# Side-chain replacements in a minibinder against a BsuPI domain-containing protein

The surface covered by the binder consists of a short, glycine-containing strand, a loop in which leucines alternate with polar residues, and a tyrosine from a nearby helix, with charged residues among them. It belongs to the intracellular proteinase inhibitor BsuPI domain-containing protein from Eubacteriales.

Target sequence: MKRTKIYVIIVIAALFLTACYQNPVSQEAENTEYQVFLAEDKNFKVKTFINKLQFTENEEINIYSTIEYIGDEDSINIWSGEPYFHHIIFSGEEYFNESLTLDLLKETVLKKGEIYTIPFSKSGGYSADDPKAEFWKQYYSEKELKLPKGKYSFIASTAFSLDEEQKQRVELKTEFTVKVNE

Starting minibinder, 65 residues: MRSPRQRREVRRIARAMVRNGGVFPSRLRNGSTYYFHYLDPLADPGSEVALAVAATIYEKIERLQ

In silico complex, binder last:
């Protein structure tokens, strides 16, 4: 079987660029509706935005991430499945989001200084024999992210390499705790 | 690289995903049913996206066993 390469041109509206583009630091400081977590290496700046860190059980959690290539070239090619970025949510050994990566090999071009938005997408699964199966059925039937009472680890991480052979992996992540009260 | 049998299974999963609105039930070796959810819309089971989703599910199910 021949492996098919899918080239996707992603048009991403730059997050909040018109108001604060000339001053990226001011844009970050002016996003007061969301908590912001940053991870950076020599090539990439990753930010994760979440509306709060403490919620009630019926309160919607809004989360997304951005990535920016900040290295020396005009652009960089990265290689990944789809998507090239994961949002993972767990409490103990129980996963509420595991990020499904599509089984394909995709080359993506990130232009220097351009901010690319990665929205949250709910994916995962459960066993029918799980004592919580009815909860999981409802959970996956809803697009909005709401969590039961508990303490959660949120990890938002790159999932790509700098080479087609996937030997130079980039693992840049933000991590934080979210508390959900009754 | 997938065998002809594996490719047939991937196509079956893709069709099931489209029919079930992004839900794929699978019988695991221990006898339980596992429900896999992918909430982005899939319209054409023959598309490269649908087949990529199905292939990813196939690999995930293999790892769960």
């Amino acid at each position: 079987m021949k492996r098919t390469k899918i080239y996707v041109i992603i048009v991403i509206a730059a997050l909040f660029l018109t108001a604060c583009y000339q001053n990226p630091v001011s844009q970050e400081a002016e996003n007061t509706e969301y908590q912001v977590f940053l991870a950076e290496d020599k090539n990439f700046k990753v930010k994760t935005f979440i509306n709060k860190l403490q919620f009630t059980e019926n309160e919607e959690i809004n989360i997304y991430s951005t990535i920016e290539y900040i290295g020396d070239e005009d652009s960089i090619n990265i290689w990944s499945g789809e998507p090239y970025f994961h949002h993972i949510i767990f409490s103990g050994e129980e996963y509420f989001n595991e990020s499904l990566t599509l089984d394909l090999l995709k080359e993506t071009v990130l232009k220097k200084g351009e901010i690319y938005t990665i929205p949250f997408s709910k994916s995962g699964g459960y066993s029918a024999d799980d004592p919580k199966a009815e909860f999981w059925k409802q959970y996956y039937s809803e697009k909005e992210l709401k969590l039961p009472k508990g303490k959660y680890s949120f990890i938002a991480s790159t999932a790509f390499s700098l080479d087609e052979e996937q030997k130079q992996r980039v693992e840049l992540k933000t991590e934080f705790t979210v508390k959900v009260n009754e | 690289m997938r065998s002809p049998r594996q490719r047939r299974e991937v196509r079956r999963i893709a069709r099931a995903m489209v029919r079930n609105g992004g839900v794929f039930p699978s019988r695991l070796r221990n006898g339980s049913t596992y429900y896999f959810h992918y909430l982005d819309p899939l319209a054409d089971p023959g598309s490269e996206v649908a087949l990529a989703v199905a292939a990813t599910i196939y690999e995930k199910i293999e790892r769960l066993q």

On the target, the strand runs from S123 to S127, the loop carries L100, T101, L102, D103 and L104, and the helix contributes Y140. All structures and binding effects described here are predicted by computation, and none has been measured.

Each variant is made from, and compared with, the reference, meaning the best design up to that point. Replacements are always in the binder. The first reference is the starting design, which cannot be placed reliably on the target.

## 1. A52V and T56E

Together, A52V and T56E in the binder's second helix give a predicted loss. One adds a branched side chain and the other a negative charge, but neither the variant nor the reference adopts a dependable binding mode. Contacts therefore cannot explain the result, and the starting design remains the reference.

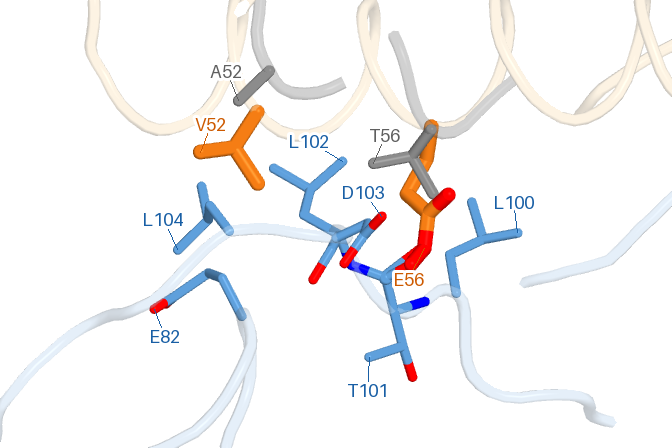
Binder replacements A52V and T56E near target E82 and L100 to L104, with old side chains in gray, new ones in orange and target residues in blue. The close-ups each come from a single predicted structure, whose polar contacts are dashed; the discussion ignores those that don't recur across predictions.

## 2. R2Y

R2Y, in the binder's N-terminal loop, leaves predicted binding essentially unchanged. The arginine has no assignable partner in the poorly placed reference, and the neutral aromatic ring that replaces it only grazes target D103. So marginal a contact appears to add little, and the replacement is not kept.

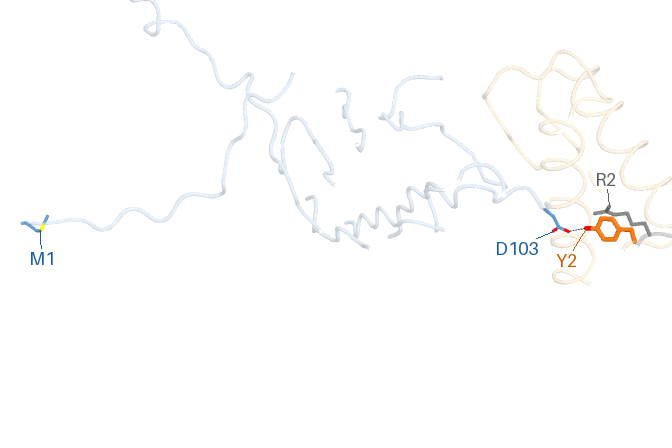
Binder replacement R2Y with target M1 and D103.

## 3. V49S and E59K

Combining V49S and E59K, both in the second helix, produces a predicted gain. Where the reference has no defined contacts, binder K59 now rests against target D103 and forms a salt bridge with it, while binder S49 finds no lasting partner. Reversing a negative charge beside an aspartate is a plausible source of the gain, although the two replacements are not tested separately. Both enter the reference.

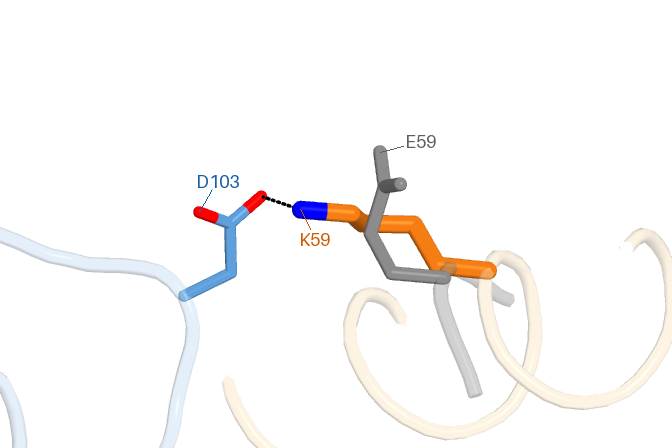
Binder replacement E59K with target D103.

## 4. P25A

A predicted gain follows from P25A in the binder's first strand. Neither proline nor alanine is in sustained contact with the target. Elsewhere, binder F36 gains packing against target G124, and binder H37 loses its packing against target Y126. The effect is probably indirect: alanine restores a backbone NH and frees the chain from the proline ring, which may help the strands settle. A25 is carried forward.

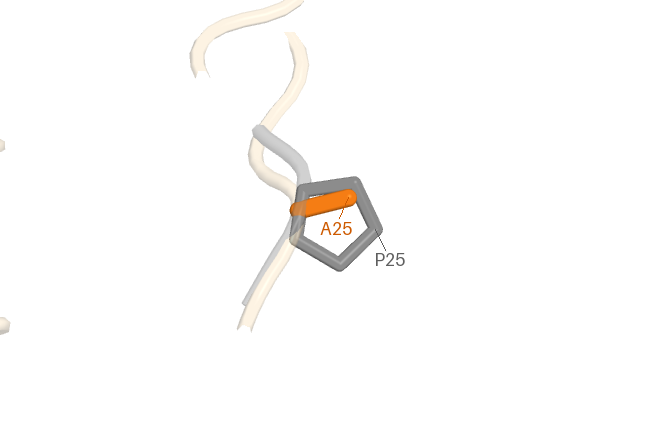
Binder replacement P25A, with no target residue near enough to be drawn.

## 5. H37E

H37E, in the binder's second strand, causes a large predicted loss. In the reference, H37 makes a backbone hydrogen bond with target G124 and lies against target Y140; with glutamate, the binder no longer has a reliable placement. Glutamate could in principle make the same backbone bond, so the likelier cause is the exchange of a ring for a carboxylate beside an aromatic surface. H37 is retained.

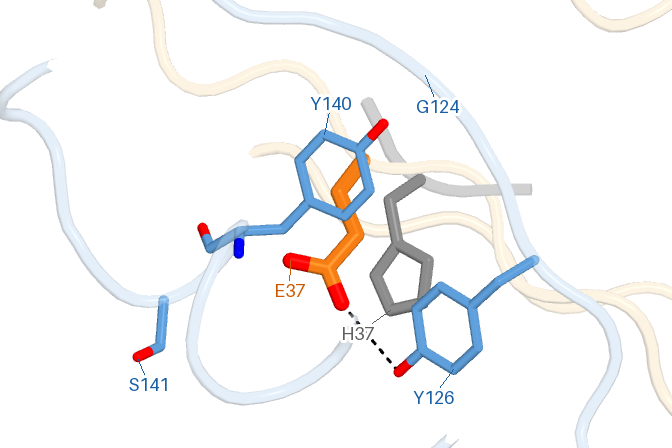
Binder replacement H37E with target G124, Y126, Y140 and S141.

## 6. Y35P and F36V

The adjacent second-strand replacements Y35P and F36V result in a large predicted loss. Binder Y35 ordinarily pairs its backbone with target Y126 and packs against Y126 and A128, while binder F36 contacts target L100 and G124. The variant has no well-defined binding mode. Proline lacks the NH used in strand pairing and is a likely culprit, but the smaller side chain at position 36 may also contribute. Neither replacement is kept.

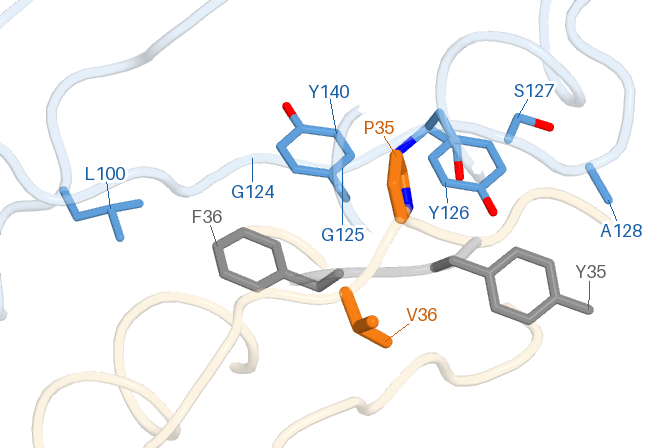
Binder replacements Y35P and F36V, overlaid on the reference pose, with target L100, G124 to A128 and Y140.

## 7. Y34F

Removing a hydroxyl from the second strand with Y34F brings a predicted loss. The tyrosine hydrogen-bonds to the backbone of target G125 and lies along G125, Y126 and S127. Phenylalanine still covers the first two but loses the hydrogen bond and the S127 contact. A new salt bridge between binder R2 and target D103 does not compensate, suggesting that the hydroxyl helps fasten the ring to the strand. The reference keeps Y34.

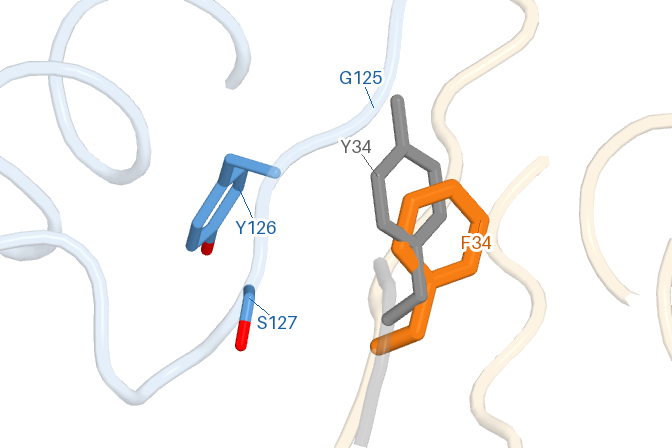
Binder replacement Y34F with target G125, Y126 and S127.

## 8. T56M

With T56M in the second helix, the outcome is a predicted loss. Threonine contacts target L100, and the longer methionine reaches both L100 and L102, but binder Y38 loses its own contact with target L100. The added bulk may compete with a neighbor for the same hydrophobic surface. The variant is set aside.

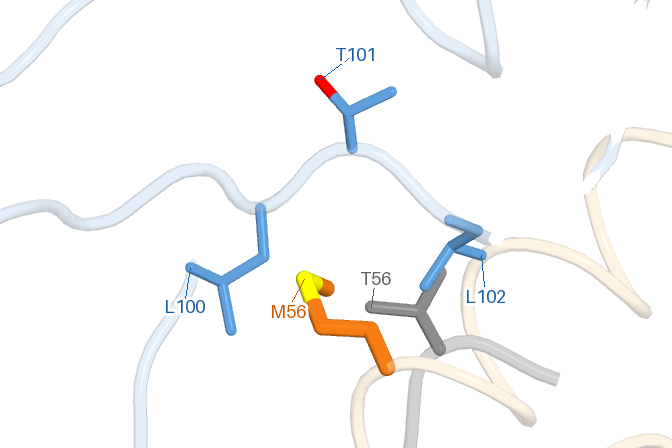
Binder replacement T56M with target L100, T101 and L102.

## 9. Y38H

Y38H, in the second strand, leads to a large predicted loss. Tyrosine packs against target L100, whereas histidine only brushes target L100, S121, K122 and S123. The smaller, more polar ring is presumably a poor cover for the leucine. Binder R2 gains a salt bridge to target D103 without offsetting the loss, and the reference stands.

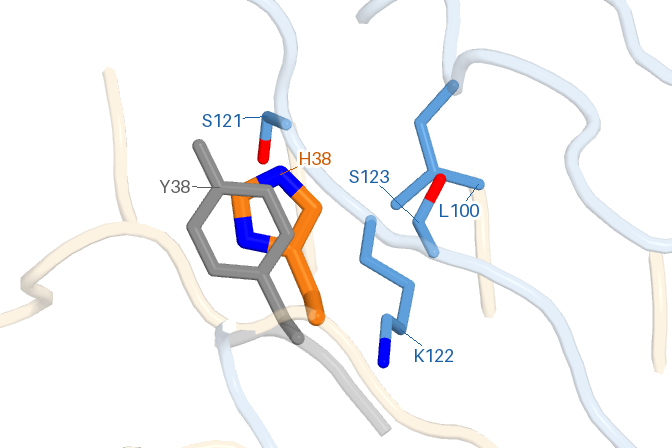
Binder replacement Y38H with target L100, S121, K122 and S123.

## 10. V53L

Lengthening a second-helix side chain with V53L yields a large predicted gain. Valine scarcely reaches target L102, while leucine packs against it. Binder Y38 also gains contact with target L102, binder H37 regains target Y126, and binder R2 forms a salt bridge with target D103. In exchange, packing is lost between binder F36 and target G124, and between binder T56 and target L100.

Leucine's extra reach probably completes a hydrophobic cluster around target L102, and its greater preference for helices may help as well. This variant becomes the reference.

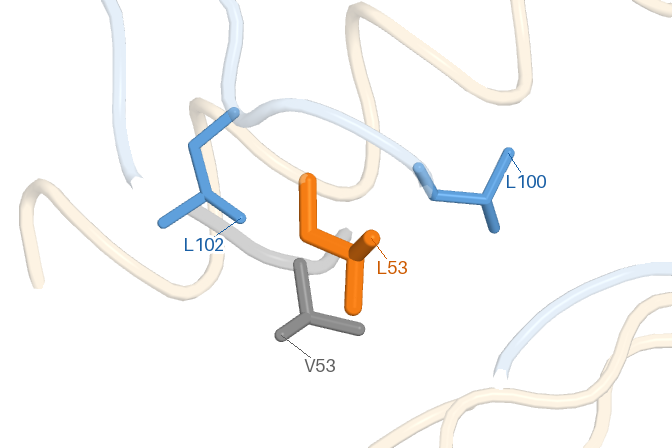
Binder replacement V53L with target L100 and L102.

## 11. Y35L

The second-strand replacement Y35L incurs a large predicted loss. Like tyrosine, leucine makes the backbone hydrogen bond with target Y126 and packs against Y126 and A128, so the contacts alone do not explain the difference. A broad aromatic ring may fit this surface better than a branched aliphatic group. Y35 stays.

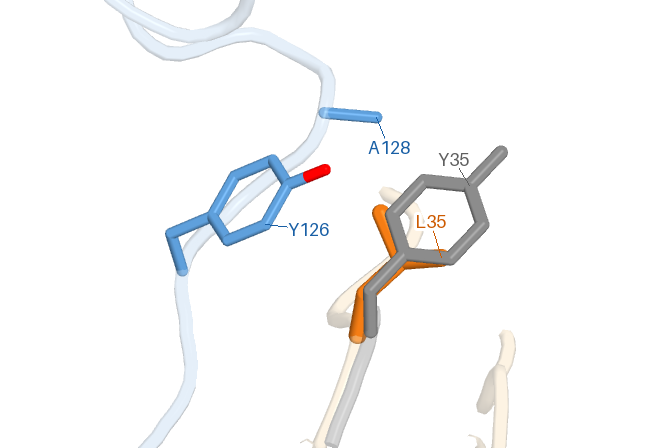
Binder replacement Y35L with target Y126 and A128.

## 12. Y35H and E48I

Pairing Y35H in the second strand with E48I in the second helix gives a large predicted loss. Histidine preserves the backbone bond to target Y126 and the packing against Y126 and A128. Isoleucine, however, only skims target L104, against which the glutamate packs. Binder L39 also loses contact with target Y140, while binder K59 gains packing against target D103. The loss cannot be assigned to either replacement alone, and both are dropped.

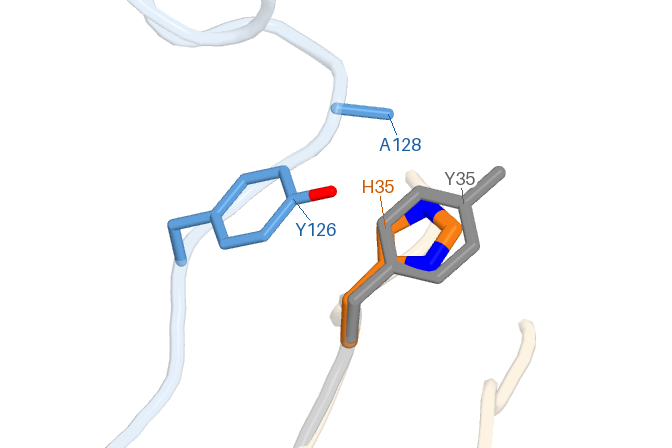
Binder replacement Y35H with target Y126 and A128.

## 13. Y34H and L53Q

When Y34H in the second strand accompanies L53Q in the second helix, the predicted loss is large. Histidine still lies along target G125 to S127, but bonds to the backbone of Y126 instead of G125. Glutamine still contacts target L102, now bringing a polar amide to a hydrophobic site.

Backbone hydrogen bonds disappear between binder L39 and target K122, and between binder A52 and target D103. Binder Y38 loses target L102, although binder T56 regains target L100. The interface appears to shift broadly, and either replacement could be responsible. The reference is unchanged.

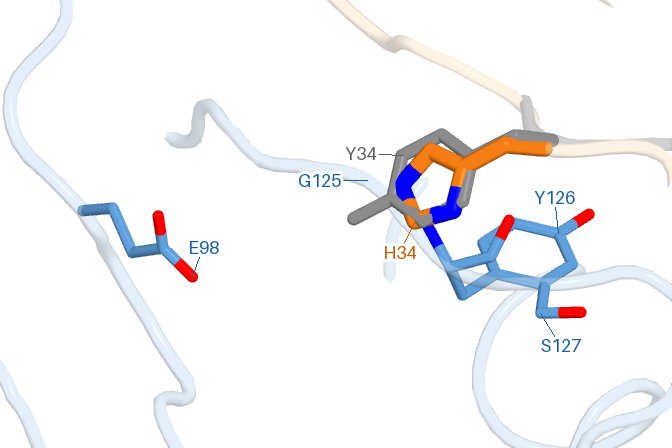
Binder replacement Y34H with target E98, G125, Y126 and S127.

## 14. Y38F

Y38F, in the second strand, registers as a predicted loss. Phenylalanine keeps the tyrosine's packing against target L100 and L102, but neighboring binder L39 loses contact with target Y140. The hydroxyl has no identified bond to the target, so its role is uncertain; it may help position this segment of the binder. Tyrosine is retained.

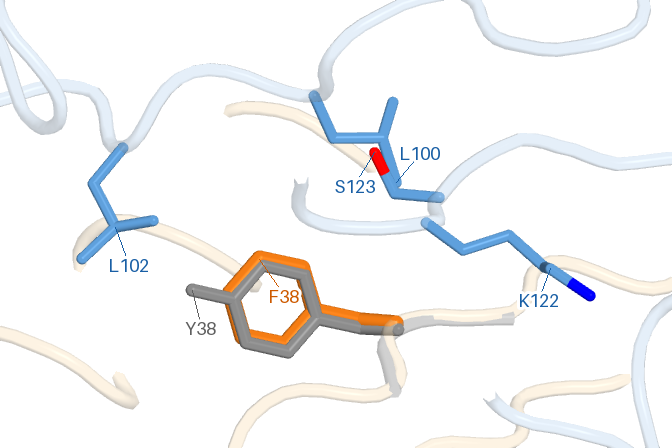
Binder replacement Y38F with target L100, L102, K122 and S123.

## 15. L39Y

In the loop after the second strand, L39Y produces a large predicted loss. Both side chains pack against target K122, Y140 and K143, but the variant trades leucine's backbone pairing with K122 for a hydrogen bond to the backbone of Y140. Binder H37, A55 and T56 lose their packing against target Y126, D103 and T101, respectively, while binder S49 gains a hydrogen bond to target E82. These scattered changes suggest that the larger ring displaces the binder. L39 is kept.

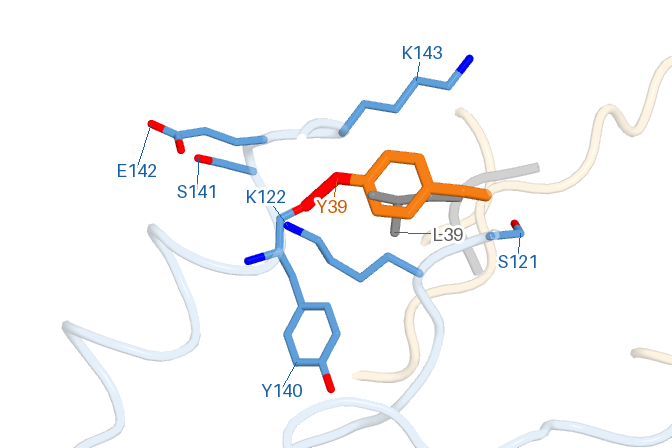
Binder replacement L39Y with target S121, K122 and Y140 to K143.

## The resulting design

The best design overall is variant 10, which carries P25A, V49S, V53L and E59K. It shows a large predicted gain over the starting design, and its interface is modelled with confidence.

Final sequence: MRSPRQRREVRRIARAMVRNGGVFASRLRNGSTYYFHYLDPLADPGSESALALAATIYKKIERLQ

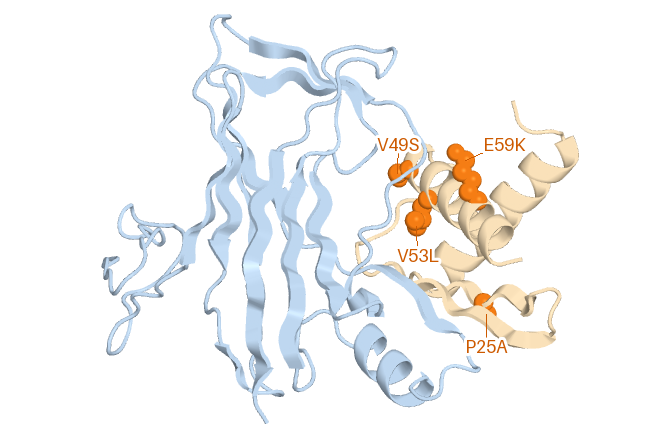
The whole final complex, with the target in pale blue, the binder in pale orange and the side chains that differ from the start as orange spheres.

## What the target wants from a binder

The predictions favor a binder strand paired with the target's, through backbone hydrogen bonds from binder T33, Y35, H37 and L39 to target A128, Y126, G124 and K122, respectively. Side chains matter even where that pairing survives. Tyrosine is preferred at binder position 34, where it bonds to the target backbone, at 35, over target Y126 and A128, and at 38, over target L100 and L102. Histidine at 37 and leucine at 39 suit the surface around target Y140.

Along the binder's second helix, the clearest predicted benefit comes from leucine at 53, a hydrophobic side chain long enough to reach target L102. The small binder residues A52 and T56 sit close to the same target loop and hydrogen-bond to its backbone. In the best design, positive charges meet the target's acids, with binder R2 and K59 at D103 and binder K60 at E98. Away from the interface, alanine is favored over proline at binder position 25.

The predictions disfavor removing the hydroxyl at binder position 34 or 38, leucine at 35, glutamate at 37, histidine at 38, and the extra bulk of tyrosine at 39 or methionine at 56. Proline in the pairing strand and a polar residue at 53 also look unfavorable, although each is tested only alongside another replacement.